# Shaping a nanobody against FliW

A phenylalanine sits next to last in the target sequence from the flagellar assembly factor FliW, and all three binding loops of the starting nanobody converge on it. Around it lies a largely hydrophobic patch with charged and polar edges. Every structure and outcome described here is a computational prediction, untested by experiment.

Target sequence: MKIKNSQFGEIEFDDEMILSFPNGIIGFEELKKFIIVEDEECKPFRWLFSIDEPEIGFAVLEPTFVIENYYQRIGFDPQIFALFTIVTLNRDILKISVNLKAPIVIDKLKKLGKQIILDDPELEVTHQLFT

Starting nanobody: QVQLQESGGGVVGPGGSLRLACAFSGRTSDIILYAWFRQTPGEERDFVAAIFWAGGATSYGDFVEGRFTITRDNAKNTVNLQMNFLKPEDTADYYCAASKRFTRLSDMDYWGQGTQVTVSS

Here is the predicted structure of the unmutated complex.
Amino acid sequence: MKIKNSQFGEIEFDDEMILSFPNGIIGFEELKKFIIVEDEECKPFRWLFSIDEPEIGFAVLEPTFVIENYYQRIGFDPQIFALFTIVTLNRDILKISVNLKAPIVIDKLKKLGKQIILDDPELEVTHQLFT
Amino acid sequence: QVQLQESGGGVVGPGGSLRLACAFSGRTSDIILYAWFRQTPGEERDFVAAIFWAGGATSYGDFVEGRFTITRDNAKNTVNLQMNFLKPEDTADYYCAASKRFTRLSDMDYWGQGTQVTVSS
Repeated sequence: MKIKNSQFGEIEFDDEMILSFPNGIIGFEELKKFIIVEDEECKPFRWLFSIDEPEIGFAVLEPTFVIENYYQRIGFDPQIFALFTIVTLNRDILKISVNLKAPIVIDKLKKLGKQIILDDPELEVTHQLFT
Repeated sequence: QVQLQESGGGVVGPGGSLRLACAFSGRTSDIILYAWFRQTPGEERDFVAAIFWAGGATSYGDFVEGRFTITRDNAKNTVNLQMNFLKPEDTADYYCAASKRFTRLSDMDYWGQGTQVTVSS
């Protein structure tokens, strides 16, 4: 299967790569199916692209790059779940941030994703990656 | 192991231009940030510019005031600093640095040996 977008051109994927988001992502609740794409020029970021609207995607970062024990802190087993945080990009390094408060949670076996909102007051929506 | 080597320093008159290059080699595939710093004797190191690997976002120290531009040259494995409208206050040793971590811009993992820039009055 293939999608095409202006950022990566043609992207090939198989059924095993498809992530179902029954409730979408906040602000994009109608988008139900996504893939995660890796690109050497964008590491350690990855891209979460909508299959239905391939020009819509999110830069994401594994939260352990920011908080080493993030899985334990929010109570998710890394054997079962993969966690990602949405990155807000900016041309100014000091304005690049990640949303530690509303991670994306993926059940690796079921291929199901959701975005959750955490109660922890120390986890910020706009956490700077560089200071 | 990462090696950084600066070049392009020298002497120039006020208002002149110089282009510094930082050649990087070794295990560089997981570097996320390259930067330039400068230092005058007896003072703390000043942040000059940084460029982030992903997407090429940049940051500049306030004193740069739009005069310097940091860029990457992937074909040559270099990070370059174009310095224009140089002032005597820009006289310093200039250092290339790199990091594999999301961190404070002052906290770099790897450092070059430096190249001297002198702006004569």

Numbering is sequential along each chain and follows no antibody scheme. The central phenylalanine is target Phe130, which meets binder Leu33 in CDR1, Phe52 in CDR2, and Phe102 and Leu105 in CDR3. Target Phe45 and Ile93 offer further nonpolar surface. Each candidate is made from the best design so far, and mutations always refer to the binder.

## CDR2 and the hydrophobic centre

The status of p.Gly55Leu is improved predicted affinity over the starting design. In CDR2, Gly55 only grazes target Glu41, whereas leucine rests against target Phe45. A nonpolar side chain where there was none probably helps cover that aromatic ring. Leu55 is carried forward.

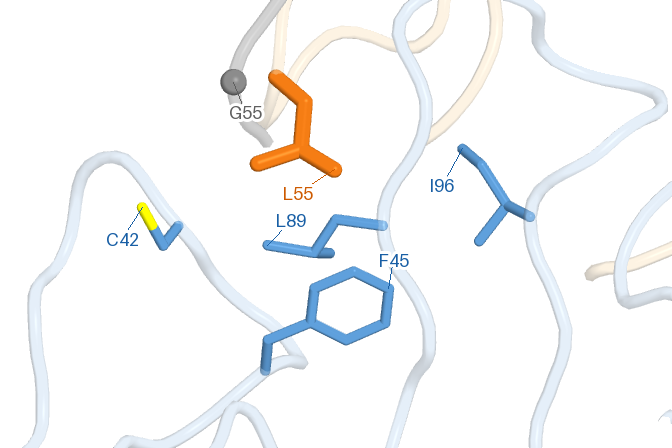
Close-up of p.Gly55Leu, with the old residue in gray, the new in orange, and target Cys42, Phe45, Leu89 and Ile96 in blue. Only one of the repeated predictions is pictured each time, with dashes for its possible hydrogen bonds; the text counts only contacts that most of the models share.

The p.Ala57Trp and p.Leu105Tyr variant of this nanobody is predicted to be a far weaker binder than the best design so far. In CDR2, Ala57 fits against target Arg91 and Ile93. Tryptophan keeps Arg91 and reaches Leu89, Asn90 and Ile96, but leaves Ile93. In CDR3, Tyr105 keeps target Phe130 while trading Ile93 and Leu94 for Thr131. Binder Ile32 and Phe52 both lose target Phe130, suggesting that the added bulk unsettles the centre, although this pair cannot show which mutation is responsible.

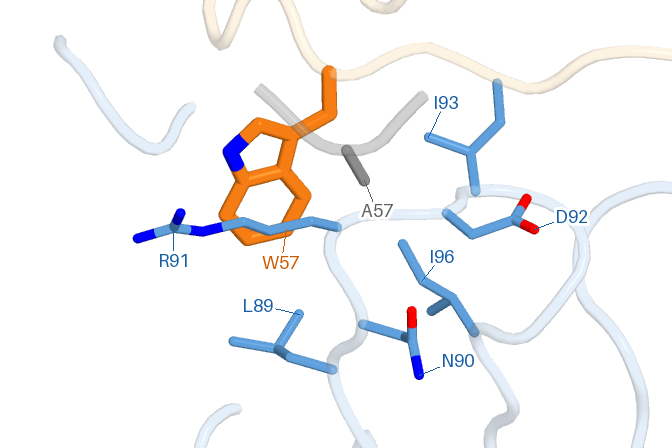
The p.Ala57Trp mutation beside target Leu89, Asn90, Arg91, Asp92, Ile93 and Ile96.

If we introduce p.Phe52Gly and p.Phe102Tyr, we see much looser predicted binding. Binder Phe52 spans target Phe45, Ile93, Ile96 and Phe130, while glycine scarcely reaches Ile93. Binder Phe102 nestles among target Pro44, Phe45, Leu61, Phe65, Leu129 and Phe130, and tyrosine retains all but Phe45. A cavity at position 52 is a plausible cost, as is a hydroxyl in an oily pocket, but their effects are not separated.

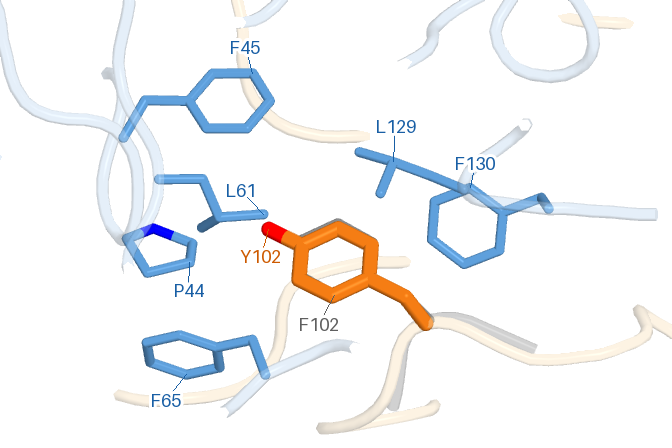
The p.Phe102Tyr mutation among target Pro44, Phe45, Leu61, Phe65, Leu129 and Phe130.

The p.Ala57Trp variant, set against the best design so far, is a far weaker binder in the prediction. Tryptophan again exchanges target Ile93 for Leu89, Asn90 and Ile96, and binder Ser59 gains a hydrogen bond to target Asp92. Meanwhile, binder Phe52 loses target Ile96 and Phe130, and binder Ile32 also leaves Phe130. This mutation is therefore damaging by itself. New contacts at the rim apparently cannot repay disturbed packing at the centre.

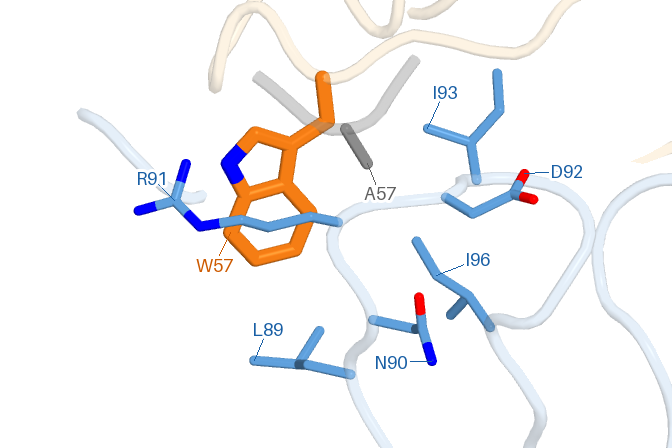
Target Leu89, Asn90, Arg91, Asp92, Ile93 and Ile96 around p.Ala57Trp.

With p.Ala57Glu and p.Phe102Leu, the binder is expected to hold the target much less firmly. No reliable bound arrangement emerges, so there are no new contacts to interpret. On chemical grounds, glutamate would put a charge where alanine meets target Ile93, and leucine might underfill the pocket that the binder's Phe102 occupies.

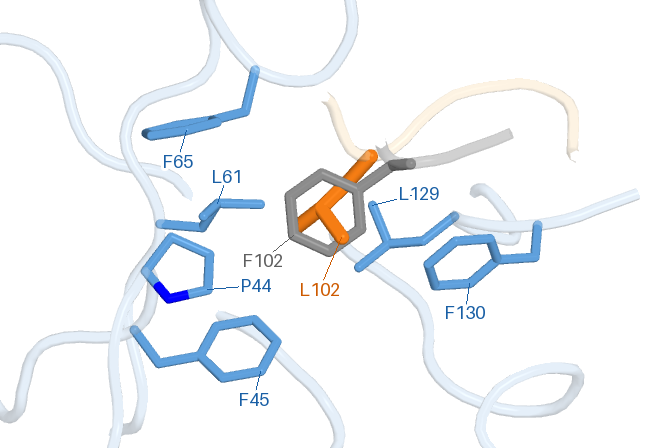
The p.Phe102Leu mutation with target Pro44, Phe45, Leu61, Phe65, Leu129 and Phe130.

## The loops around target Phe130 and Phe45

The status of p.Ala57Asn with p.Leu105Phe is sharply diminished predicted affinity versus the best design so far. Asn57 stays against target Arg91 and forms a hydrogen bond to the backbone of Asn90, while Phe105 keeps target Leu94 and Phe130. Both positions, however, give up target Ile93. Binder Ile32 and Phe52 also lose target Phe130, and the backbone bond from binder Thr103 to target Thr131 disappears. One or both larger side chains may shift the binder enough to outweigh the new polar contact.

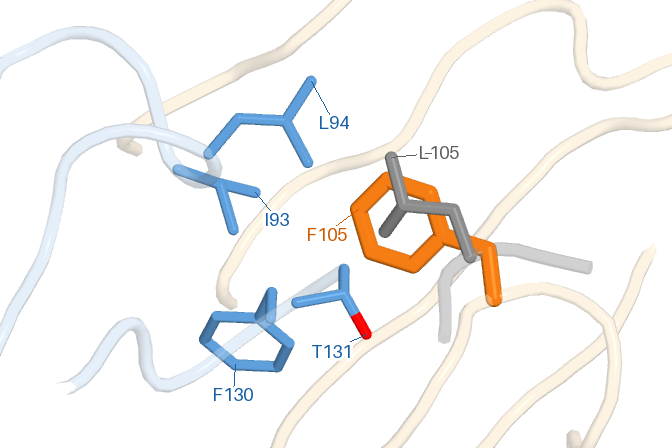
The p.Leu105Phe mutation beside target Ile93, Leu94, Phe130 and Thr131.

The p.Leu33Trp and p.Arg104Ser variant is modelled as a much weaker binder than the best design so far. In CDR1, Trp33 keeps leucine's contact with target Phe130 and adds Ile93. In CDR3, Ser104 touches target Thr131 as arginine does. The losses lie elsewhere: binder Phe52 leaves target Ile96, binder Leu105 leaves target Phe130, and binder Thr103 loses its backbone bond to Thr131. The large indole may crowd its neighbours, though removing arginine could also matter.

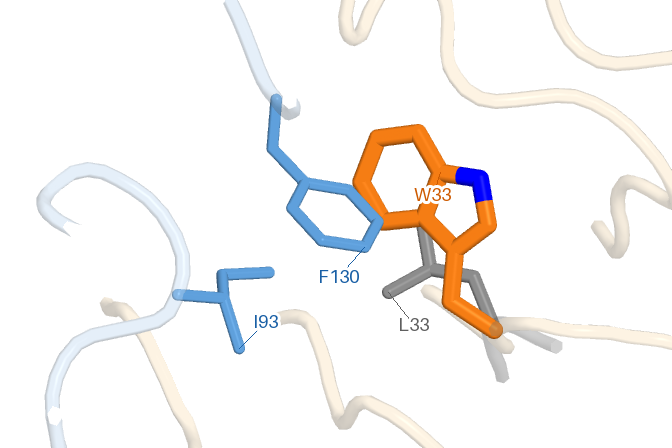
The p.Leu33Trp mutation with target Ile93 and Phe130.

If we introduce p.Ile51His and p.Ala54Lys, both in CDR2, we see looser computed binding. Position 51 only brushes target Ile93 with either side chain. Ala54 sits against target Cys42, whereas lysine lies along Glu41 and forms a hydrogen bond to the backbone of Glu40. Binder Leu33 gains target Ile93 as binder Ser59 loses it. Lysine looks suited to this acidic edge, but exposed polar interactions compete with water and may bring little. Histidine could also disturb the binder's own loop.

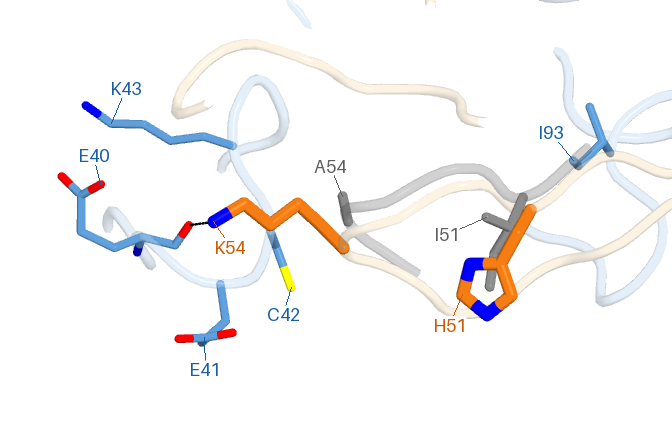
The p.Ala54Lys and p.Ile51His mutations with target Glu40, Glu41, Cys42, Lys43 and Ile93.

The p.Ile32Leu and p.Phe102Leu variant, set against the best design so far, is a weaker predicted binder. In CDR1, position 32 moves from target Phe130 to Pro44. Leu102 retains target Phe65 and Phe130 but no longer reaches Pro44, Phe45, Leu61 or Leu129, and neighbouring Thr103 loses its backbone bond to target Thr131. An underfilled pocket is the likelier explanation, since leucine lacks the reach and broad face of an aromatic ring.

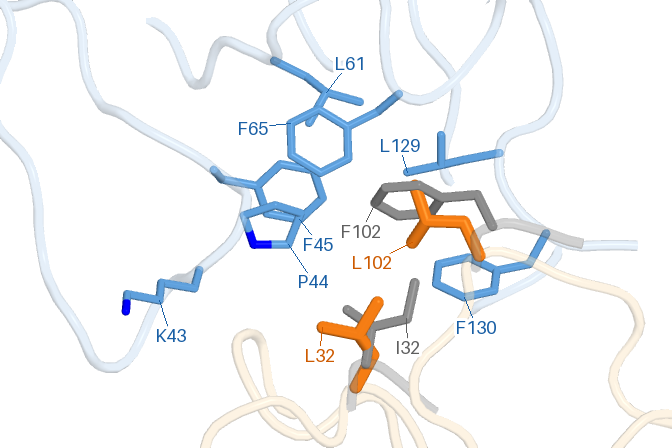
The p.Phe102Leu and p.Ile32Leu mutations with target Lys43, Pro44, Phe45, Leu61, Phe65, Leu129 and Phe130.

## The rim and its backbone contacts

With p.Leu55Asp and p.Ser59Thr, the binder is predicted to hold the target less firmly. In CDR2, Thr59 preserves serine's contact with target Ile93. Asp55 abandons target Phe45 and only skims Leu89. A short, charged side chain is a poor cover for an aromatic ring, so the result fits the earlier suggestion that position 55 benefits from hydrophobic contact. A cost from threonine remains possible.

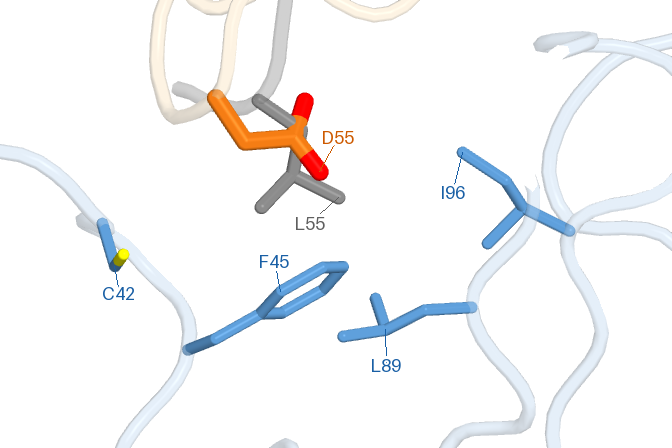
The p.Leu55Asp mutation with target Cys42, Phe45, Leu89 and Ile96.

The status of p.Thr58Tyr with p.Thr103Val is diminished computed affinity versus the best design so far. Both positions keep their backbone hydrogen bonds, Tyr58 in CDR2 with target Arg91 and Ile93, and Val103 in CDR3 with target Thr131. Their own contacts thus do not explain the decline. Nearby, binder Ala57 loses target Ile93 and binder Leu105 loses target Phe130, which may reflect small changes in loop shape.

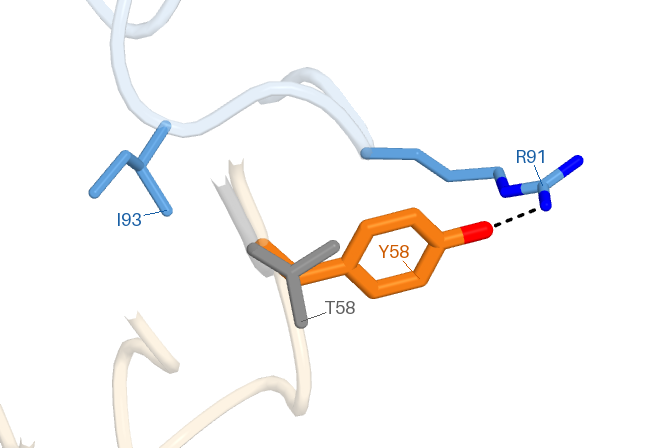
The p.Thr58Tyr mutation beside target Arg91 and Ile93.

The p.Ile51Lys and p.Arg104Trp variant is expected to be a far weaker binder than the best design so far. Before mutation, Ile51 hardly meets target Ile93 and Arg104 leans on target Thr131. Afterwards, the binder's placement is too uncertain for contacts to offer an explanation. Position 51 commonly faces into a nanobody's fold, so a charge there might disrupt CDR2, but tryptophan could also contribute.

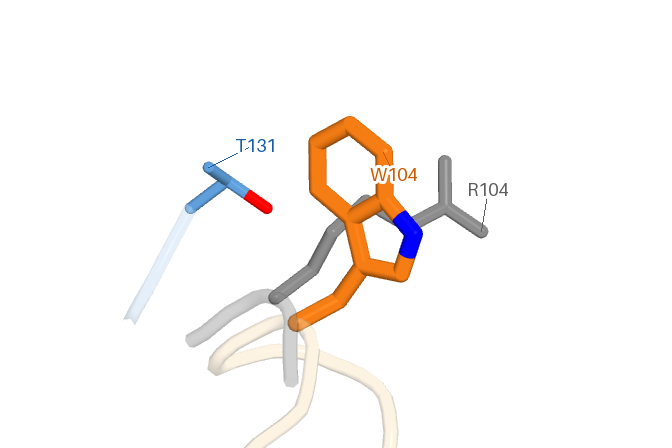
The p.Arg104Trp mutation with target Thr131.

If we introduce p.Arg101Lys and p.Thr103Gly, both in CDR3, we see tighter predicted binding. Lys101, like arginine, makes only glancing contact with target Phe130. Gly103 keeps the backbone hydrogen bond to target Thr131 and adds one to Leu129, although binder Arg104 no longer rests on Thr131. Glycine's flexibility may let the loop align more closely with the target backbone, but neither mutation is tested alone. Both are carried forward alongside Leu55.

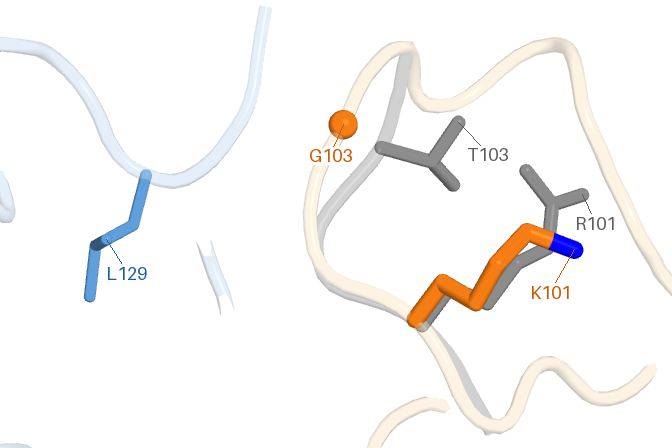
The p.Thr103Gly and p.Arg101Lys mutations with target Leu129.

## Where CDR1 meets CDR2

The p.Leu33Asn and p.Phe52Tyr variant, set against the best design so far, is a much weaker binder in the model. Asn33 still touches target Phe130, and Tyr52 retains target Phe45, Ile93, Ile96 and Phe130. Binder Leu105 loses target Leu94, which seems too little to explain so large a drop. Both mutations bring polar groups into hydrophobic surroundings, where shedding water without finding a hydrogen-bond partner may be costly.

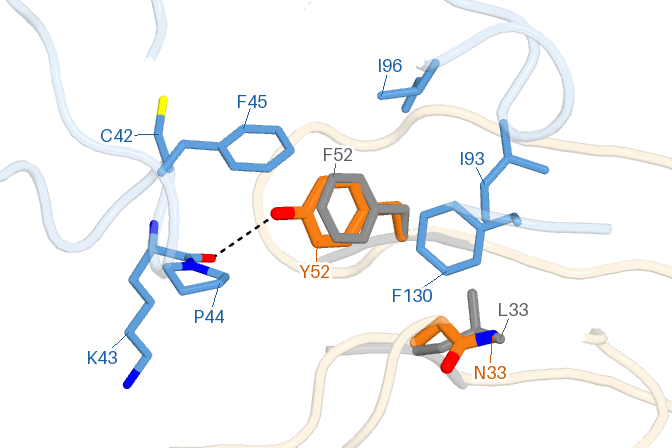
The p.Phe52Tyr and p.Leu33Asn mutations with target residues including Phe45, Ile93, Ile96 and Phe130.

With p.Ile32Leu and p.Phe52Leu, the binder is predicted to hold the target more firmly. Leu32 keeps target Pro44 and releases Phe130. Leu52 keeps target Phe45, Ile93 and Phe130 and releases Ile96, while binder Ala54 gains target Phe45. A smaller side chain at position 52 that remains hydrophobic may let CDR2 settle closer, though the contacts alone do not establish this. Leu32 also appears in an earlier, weaker candidate, so its own contribution is unresolved. Both mutations are kept.

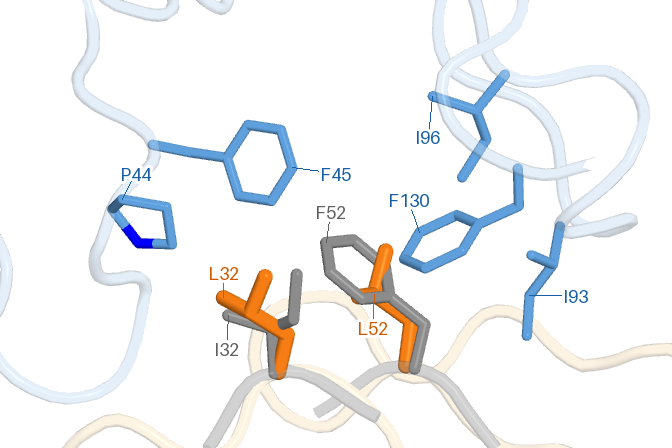
The p.Phe52Leu and p.Ile32Leu mutations with target Pro44, Phe45, Ile93, Ile96 and Phe130.

## The whole interface

The best design overall combines p.Ile32Leu, p.Phe52Leu, p.Gly55Leu, p.Arg101Lys and p.Thr103Gly. It is predicted to bind far better than the starting nanobody, and its interface is modelled with confidence.

Final nanobody: QVQLQESGGGVVGPGGSLRLACAFSGRTSDILLYAWFRQTPGEERDFVAAILWALGATSYGDFVEGRFTITRDNAKNTVNLQMNFLKPEDTADYYCAASKKFGRLSDMDYWGQGTQVTVSS

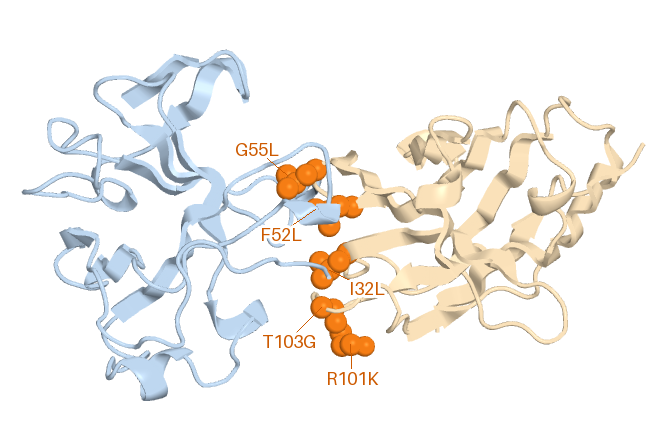
The final complex, with the target in pale blue, the binder in pale orange, and side chains that differ from the start as orange spheres.

The predictions favor a closely fitted hydrophobic surface over target Phe45, Ile93 and Phe130. On the binder, that means phenylalanine at 102 to fill the pocket lined by target Leu61 and Phe65, leucines at 33, 52 and 105 around target Phe130, and leucine at 32 against target Pro44. Leucine at 55, the only gain shown in isolation, covers target Phe45 and also reaches Trp47 in the final design.

Where the chains approach closely, the predictions favor small binder residues: alanine at 54 and 57, and glycine at 103. Backbone hydrogen bonds secure the edges, joining binder Thr58 to target Arg91 and Ile93, binder Gly103 to target Leu129 and Thr131, and binder Leu105 to Thr131.

The clearest thing to avoid is bulk at binder position 57. Paired mutations also argue, less directly, against large rings at 33 or 105, removing the side chain at 52, shrinking 102, replacing Ile51 with a polar residue, and placing polar groups on the hydrophobic patch. Extra contacts at the rim are not favored when they come at the expense of packing on target Ile93 and Phe130.